The target is a BrnT family toxin from bacteria, and the binder is a minibinder of 80 residues.

Target sequence: MEFEWDDDKAAANLRKHGVAFEDAVRVFFDPLAIREQDRVVDGEERWQIIGTIGGYTLLLVAHTTTDQNNGKELIRIISARKAEKIERRRYEAS
Starting binder sequence: SEELKRLLSAAHSYFKKKISEIERLLKERGAGEEEARRKLWEIGRRLEEKLFPRGRFVPMSPEEVKRFMEEARDEALRSV

The predicted pose of the binder on its target:
């Protein structure tokens, strides 16, 4: 699994939501994170993941997933924000 | 940076593989669903803390990640 993102989008996301993409990647180390496929666009799977960072901050991270020719999955971070009440309820009920 | 992304990706790949293994072993030992989930969450939390002390990425070598996960596995299984 490989991670990538557009640096300009990361900067815009930090200004808008206060979440760095370097922090957003941390949700992938939460084994209890909820991943849901949104849709497929132009051969890319669009996903949302709800997971914790630092043990207490819950994030909603939008990302794509693409199979690469080298057999590895590529994860592109699109956006990240703090979870709202409904996402927290979903995480806690899982 | 590409080097940071590469190191982070390697750590995550190993973590994901070992978390799956540890979950299977916990269930084989008779851990209930809630106990297994709690132990897995704690392992992920502890590794995240080592990789992002105070929120800043500090890369671990592949060998450091391997040793951490093996120790965490053994600890989790002992306490079932």
């Amino acid at each position: 699994m490989e991670f990538e993102w557009d640096d300009d989008k990361a900067a815009a996301n930090l200004r808008k939501h206060g979440v760095a993409f370097e922090d957003a990647v941390r949700v992938f180390f939460d084994p209890l994170a909820i991943r849901e496929q949104d849709r497929v666009v132009d051969g890319e799977e669009r996903w949302q993941i709800i997971g914790t960072i630092g043990g207490y901050t819950l994030l909603l991270v939008a990302h794509t997933t693409t199979d690469q020719n080298n057999g590895k999955e590529l994860i592109r971070i699109i956006s990240a924000r703090k979870a709202e009440k409904i996402e927290r309820r979903r995480y806690e009920a899982s | 940076s590409e080097e940071l992304k590469r190191l982070l990706s390697a750590a995550h790949s190993y973590f994901k593989k070992k978390i799956s293994e540890i979950e299977r072993l916990l269930k084989e030992r008779g851990a209930g669903e809630e106990e297994a989930r709690r132990k897995l969450w704690e392992i992920g939390r502890r590794l995240e803390e080592k990789l992002f002390p105070r929120g800043r990425f500090v890369p671990m070598s592949p060998e450091e990640v391997k040793r951490f996960m093996e120790e965490a596995r053994d600890e989790a299984l002992r306490s079932v």

Everything I describe, the structures and the verdicts alike, comes out of computer prediction; nobody has measured any of this binding at the bench.

The first mutant carries two substitutions in the binder's helix 2, W41F and R45M. It scores above the starting design, so both changes are carried forward. W41 lies against the target's L32 and G55; F41 keeps L32 and reaches D30 instead of G55. R45 touches G55, and M45 touches both G55 and D30. A plausible reading is that two smaller or uncharged side chains suit this mostly nonpolar patch, but the pair arrives together, so neither can claim the credit.

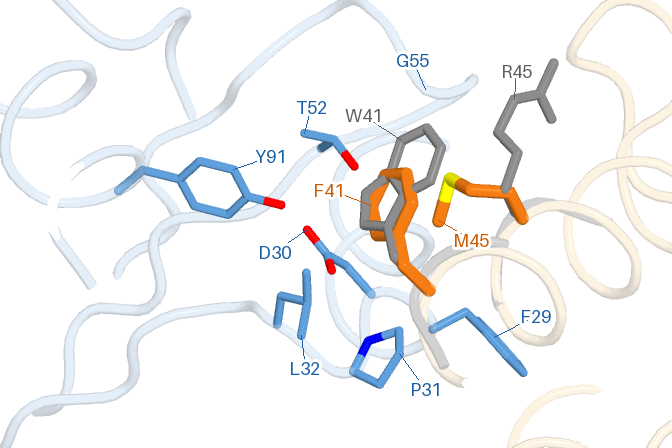
Close-up of W41F and R45M, with the old side chains gray, the new ones orange and the target's residues blue, among them D30, L32 and G55. Here and below, any dashes link polar atoms that lie close in one sampled model; the text follows the consensus of the predictions, so the two can differ.

The next mutant stays in helix 2 and combines L40M with F41L. It is predicted to be strongly harmful, and the best design so far stands. At position 40, leucine and methionine both rest on the target's P31, so the contacts there look unchanged. At position 41, phenylalanine touches D30 and L32, while leucine holds only L32. The loss may reflect the missing aromatic ring, though L40M could contribute too.

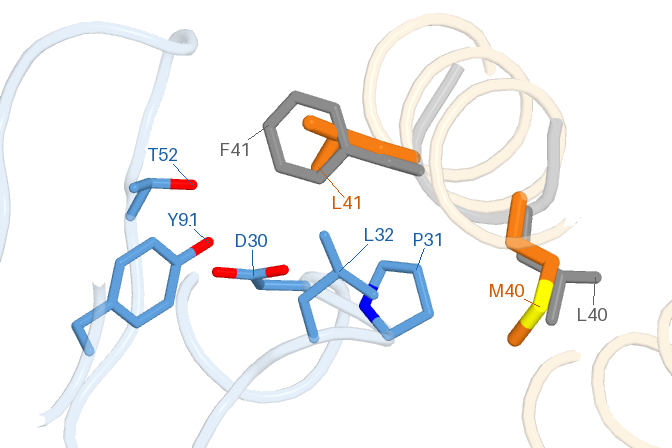
Close-up of F41L and L40M beside the target's D30, P31 and L32.

Now to helix 1, with S9N and F15L together. This mutant scores far below the best design so far and is set aside. S9 sits against the target's E2; N9 keeps that contact, adds M1, and gains a side-chain hydrogen bond to the backbone of E2. F15 covers F29 and P31, whereas L15 covers F29 alone. So position 9 gains contacts on paper while position 15 loses one. The smaller, non-aromatic side chain at 15 may be the costly part, but the double mutant can't prove it.

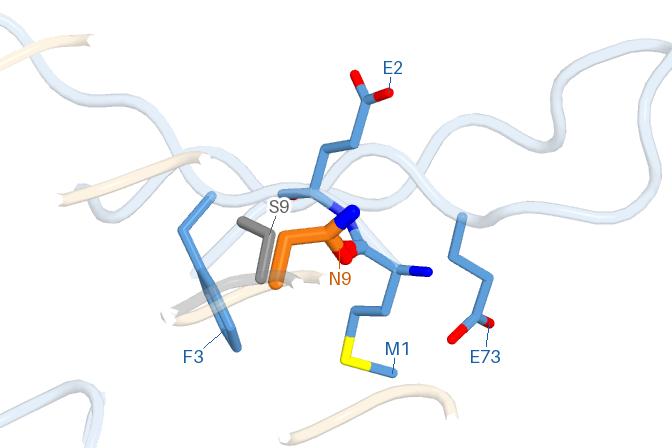
Close-up of S9N beside the target's M1, E2 and F3.

Another pair follows, one substitution in each helix: K16R and E48M. The predicted effect is negative, and neither is kept. K16 has a positive charge near the target's R35, and arginine leaves that like-charge pairing in place. E48 is busier: it touches R26 and I53, forms a salt bridge with R26, and its side chain hydrogen-bonds to the backbone of G54. M48 gives up the salt bridge and the hydrogen bond, keeps R26 and I53, and adds F29. Losing the charge partner for R26 could explain the drop, if position 48 is what drives it.

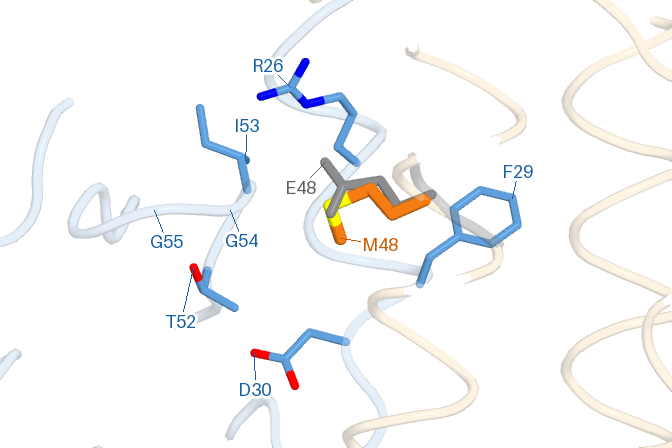
Close-up of E48M beside the target's R26, F29, I53 and G54.

Next comes a single substitution in helix 1, K5E. It is expected to reduce affinity, so lysine stays. In the best design so far, K5 makes only light contact with the target's F3, and E5 makes no lasting contact at all. The few contacts don't say much, but the target has acidic residues close by, E4 and D7. Swapping a positive charge for a negative one there plausibly turns mild attraction into repulsion.

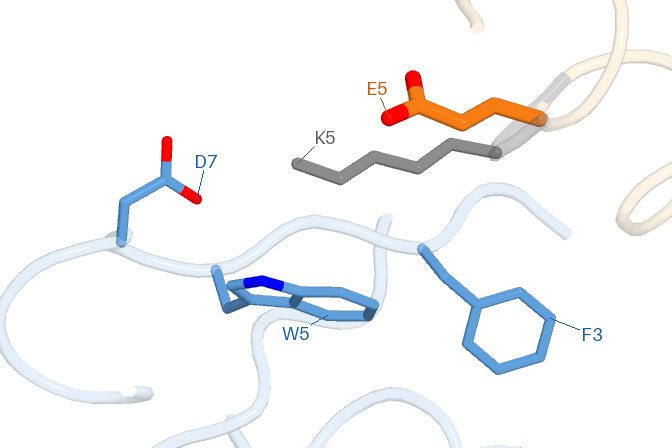
Close-up of K5E beside the target's F3, W5 and D7.

The following mutant joins F15M in helix 1 to R37L in helix 2. It scores below the best design so far, and both changes are dropped. F15 touches F29 and P31; M15 keeps only F29. R37 lies along L32 and its side chain hydrogen-bonds to the backbone of S94; L37 keeps L32 but cannot make that bond. Nearby, the binder's L40 also loses its contact with P31. Each substitution gives something up, and nothing here tells us which loss matters more.

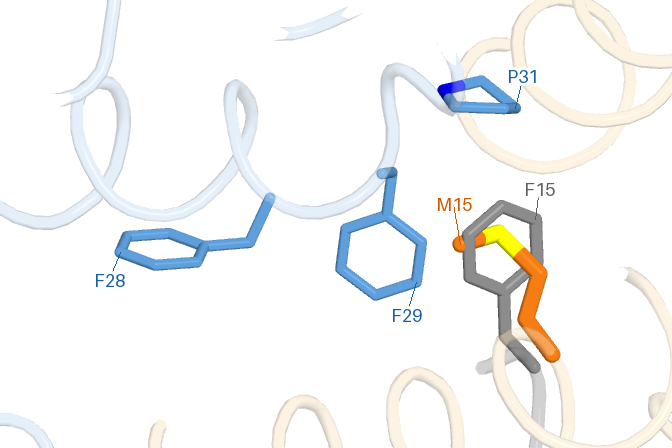
Close-up of F15M beside the target's F28, F29 and P31.

Back to position 41 in helix 2, this time with one substitution, F41N. The predicted effect is strongly negative, and phenylalanine remains. F41 rests on D30 and L32, while N41 holds only L32. Asparagine is small and polar, a poor match for a nonpolar neighbor such as L32, and that is the likeliest reason for so large a fall. Because nothing else changes, this result belongs to position 41 alone.

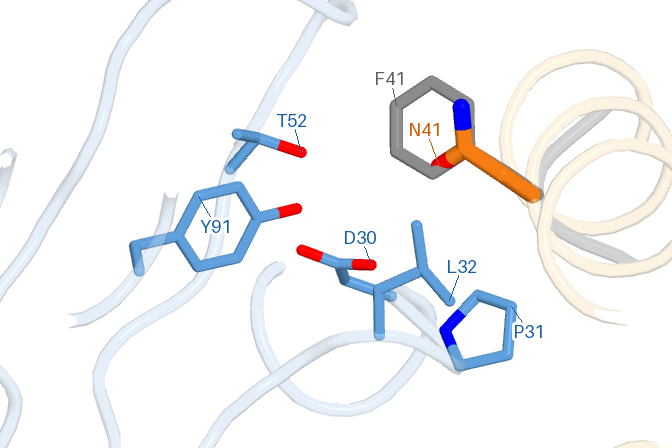
Close-up of F41N beside the target's D30, P31 and L32.

Helix 1 again, with S9R and F15W. This mutant is predicted to be badly harmful, so the best design so far is unchanged. Yet the contacts look richer. R9 touches M1 and E2 and forms a salt bridge with E2, although it also brings its positive charge near the target's K72. W15 spreads over F28, F29, D30 and P31. Elsewhere K5 gains E4, but S13 loses its side-chain hydrogen bond to the backbone of M1. More contact does not mean a better prediction here; perhaps the two bulkier side chains strain the fit, but the contacts don't settle it.

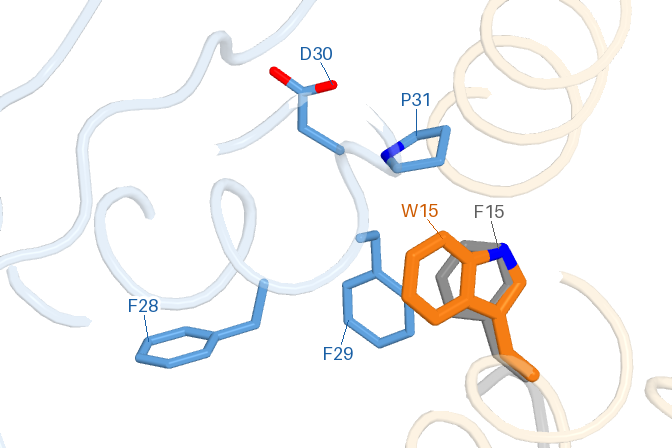
Close-up of F15W beside the target's F28, F29, D30 and P31.

The next pair is F15Y in helix 1 with E48R in helix 2. It scores far below the best design so far and goes no further. The model finds no reliable way to place this mutant on the target, so there are no new contacts to read. What we know is the old arrangement: F15 on F29 and P31, and E48 paired with R26. An arginine at 48 would face the target's R26 with the same charge, which is a reasonable suspect. F15Y can't be judged from this combination.

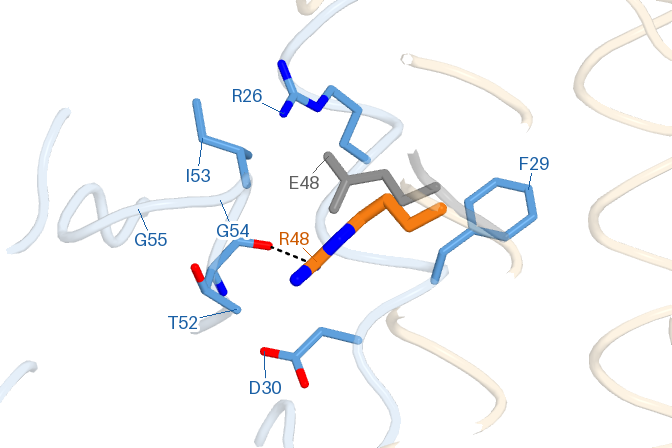
Close-up of E48R beside the target's R26, F29, I53 and G54.

A related mutant puts two substitutions in helix 2, R37L and E48K. Its predicted effect is strongly negative too, and again the binding pose cannot be trusted. The side chains at stake are R37, which touches L32 and hydrogen-bonds to the backbone of S94, and E48, with its salt bridge to R26. Lysine, like arginine, would set positive against positive at R26. That repulsion is a likely contributor, but the loss of R37 is mixed in with it.

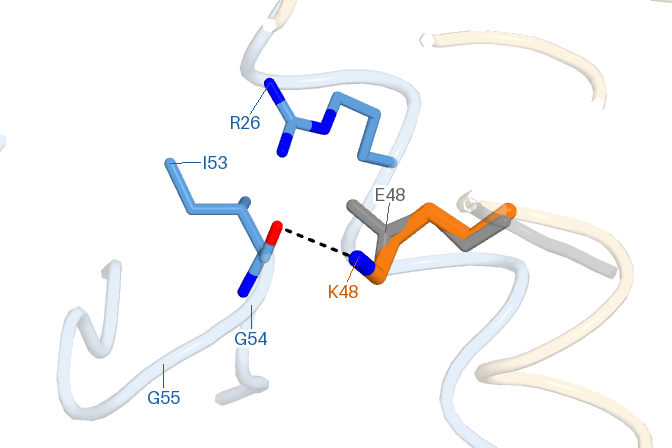
Close-up of E48K beside the target's R26, I53 and G54.

Then K5L in helix 1 comes with G44V in helix 2. This mutant is also predicted to be far worse, and it is not adopted. On their own terms both positions gain: L5 lies against F3, and V44 sits on P31 and L32 where G44 hardly meets the target. But the whole binder shifts. H12 loses M1, F3 and F28, while R37 and L40 pick up new contacts. One inference is that the valine's added bulk pushes helix 2 out of place, though the leucine at 5 could share the blame.

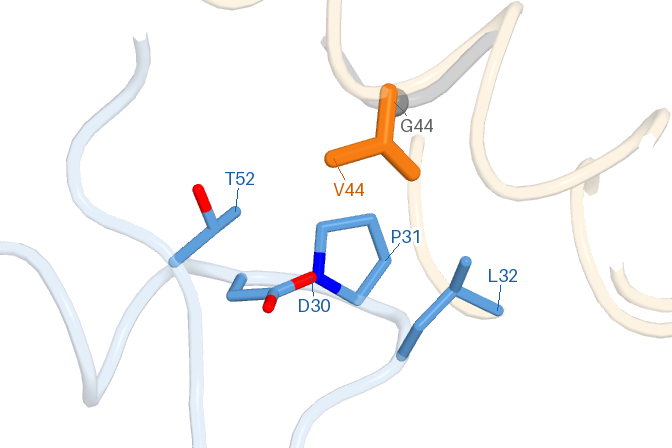
Close-up of G44V beside the target's D30, P31 and L32, with the old binder laid onto the new pose.

The next mutant pairs H12S in helix 1 with E48M in helix 2. It is expected to reduce affinity, and the best design so far holds. H12 is a hub: it touches M1, F3, F28 and F29, and its side chain hydrogen-bonds to the backbone of F28. S12 reaches only F3 and F29. M48 trades the salt bridge with R26 and the bond to G54 for contact with F29. Some neighbors compensate, with K5 now forming a salt bridge with D7. Serine is probably too small to replace histidine, but position 48 changes as well.

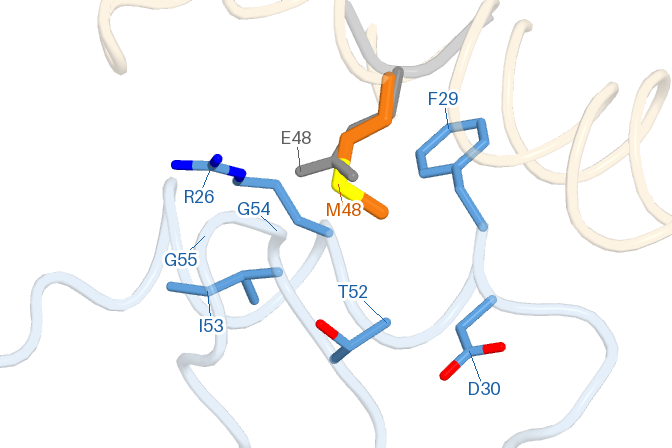
Close-up of E48M beside the target's R26, F29, I53 and G54.

Now F15Y returns in helix 1, joined by E42S in helix 2. This mutant scores above the best design so far, and both substitutions are carried forward. F15 touches F29 and P31. Y15 stays on F29, gives up P31, and gains a side-chain hydrogen bond to the backbone of F29. Position 42 has no steady target contact before or after. The tyrosine's mix of ring and polar group is a sensible explanation, but E42S can't be ruled out as a contributor.

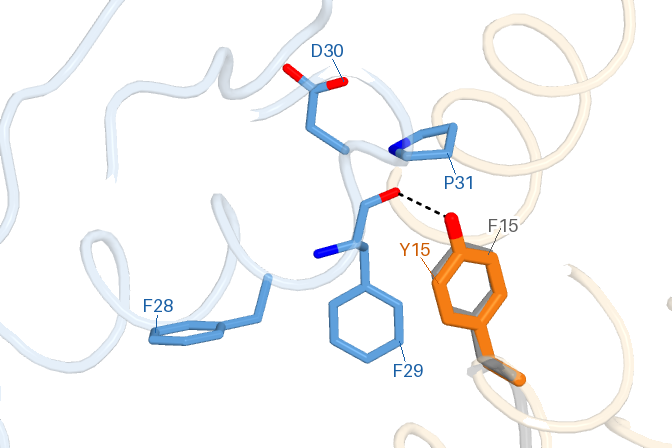
Close-up of F15Y beside the target's F28, F29, D30 and P31.

With Y15 and S42 in place, a single substitution tests helix 2: M45L. The predicted effect is negative, so methionine stays. M45 touches D30 and G55; L45 touches G54 and G55 and loses D30. Nearby, E48 swaps F29 for I53. Both side chains are nonpolar and similar in size, so the difference probably lies in shape and reach, and the contacts offer no firmer reason.

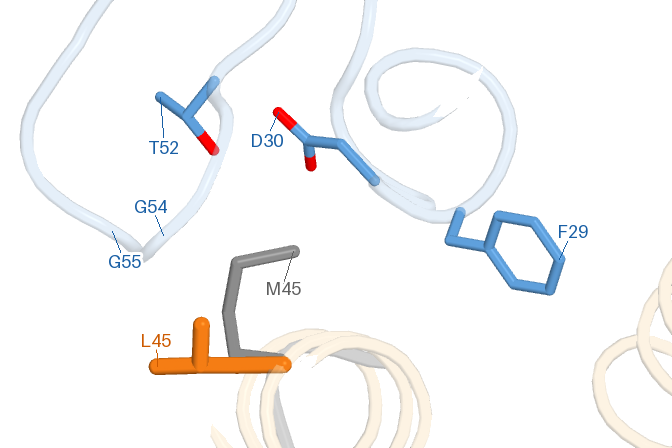
Close-up of M45L beside the target's D30, G54 and G55.

Next, two substitutions in helix 1, K5L and Y15V. The mutant scores below the best design so far and is left behind. Position 5 touches W5 of the target either way, but leucine has no charge to offer the acidic residues nearby. V15 still meets F29, without the hydrogen bond to its backbone and without a ring. Several contacts shuffle elsewhere, including the loss of D30 by both F41 and M45. The two substitutions can't be separated.

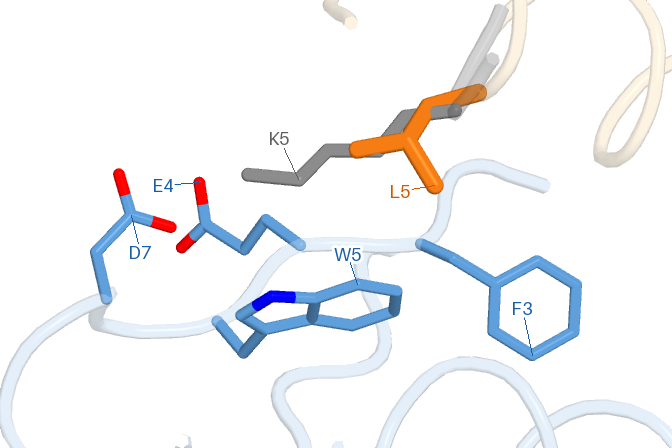
Close-up of K5L beside the target's F3, E4, W5 and D7.

Here is a single change in helix 1, I19A. It is predicted to be harmful, and isoleucine is retained. I19 only grazes the target's P31, and A19 has no steady contact. Meanwhile F41 gains P31 and T52, and M45 gains T52, so the tally elsewhere actually rises. A little lost nonpolar surface near P31 may be the cause, but the contacts don't really account for the result.

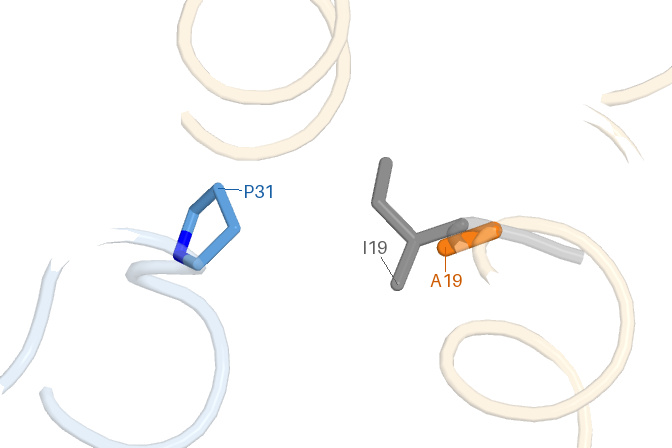
Close-up of I19A beside the target's P31.

Position 48 in helix 2 comes up once more, alone, as E48L. This substitution is predicted to be helpful, and it joins the best design so far. E48 touches R26 and F29, with the salt bridge to R26 and the hydrogen bond to the backbone of G54. L48 surrenders both polar interactions, keeps R26 and F29, and adds I53; F41 and M45 each gain T52. Nonpolar contact may outweigh the lost charge pair here. Still, methionine makes the same contacts at 48 in two lower-scoring mutants, each with a second substitution and in an earlier background, so the contacts alone don't explain leucine's advantage.

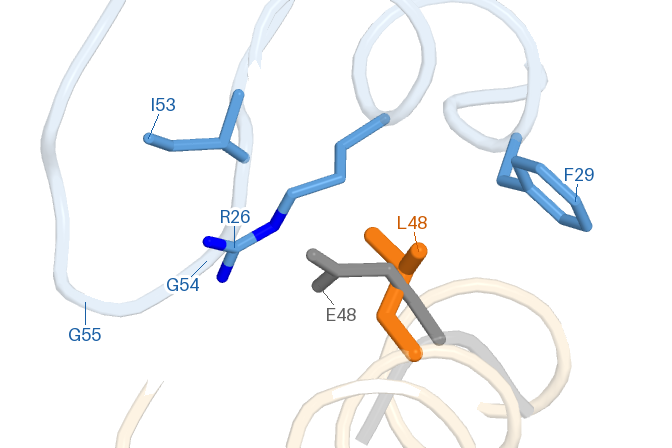
Close-up of E48L beside the target's R26, F29, I53 and G54.

That mutant is the overall best. It carries W41F, R45M, F15Y, E42S and E48L, and it is predicted to be far better than the starting design, with a confident modelled interface.

Final binder sequence: SEELKRLLSAAHSYYKKKISEIERLLKERGAGEEEARRKLFSIGMRLLEKLFPRGRFVPMSPEEVKRFMEEARDEALRSV

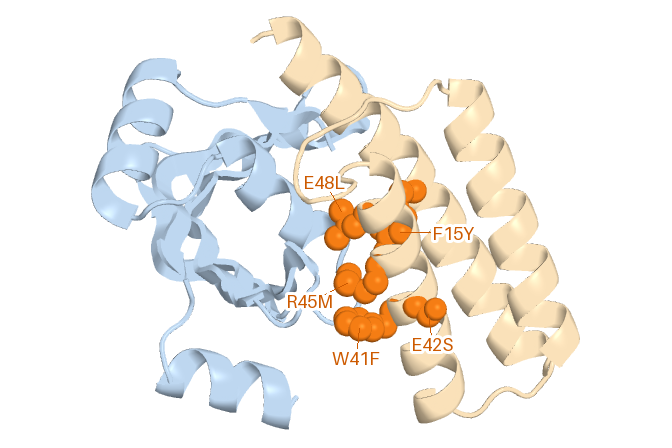
The whole final complex, with the target pale blue, the binder pale orange, and the side chains that differ from the start shown as orange spheres.

So what do the predictions favor against this target? In helix 2, position 41 wants an aromatic side chain over D30 and L32: asparagine alone is strongly unfavorable, and leucine fares badly in company. Phenylalanine replaces tryptophan in a better-scoring pair. Position 45 favors methionine over leucine. Position 48 takes leucine in the final background, while lysine and arginine, facing the target's R26, appear only in mutants that fall far behind.

In helix 1, position 15 sits on F29 and seems to favor tyrosine, with its ring and its hydrogen bond. Leucine, methionine, valine and tryptophan all appear in lower-scoring mutants, though never alone. Position 5 favors a positive charge near D7; glutamate is unfavorable by itself. I19 is worth keeping despite its slight contact. H12 and R37 each combine nonpolar contact with a hydrogen bond to the target's backbone, and the mutants that replace them score lower, always with a second change present.

What to avoid, then, is positive charge against R26, negative charge near D7, a small polar residue at 41 and, more tentatively, added bulk at 44. And don't simply count contacts: several mutants gain them and are still predicted to bind less well.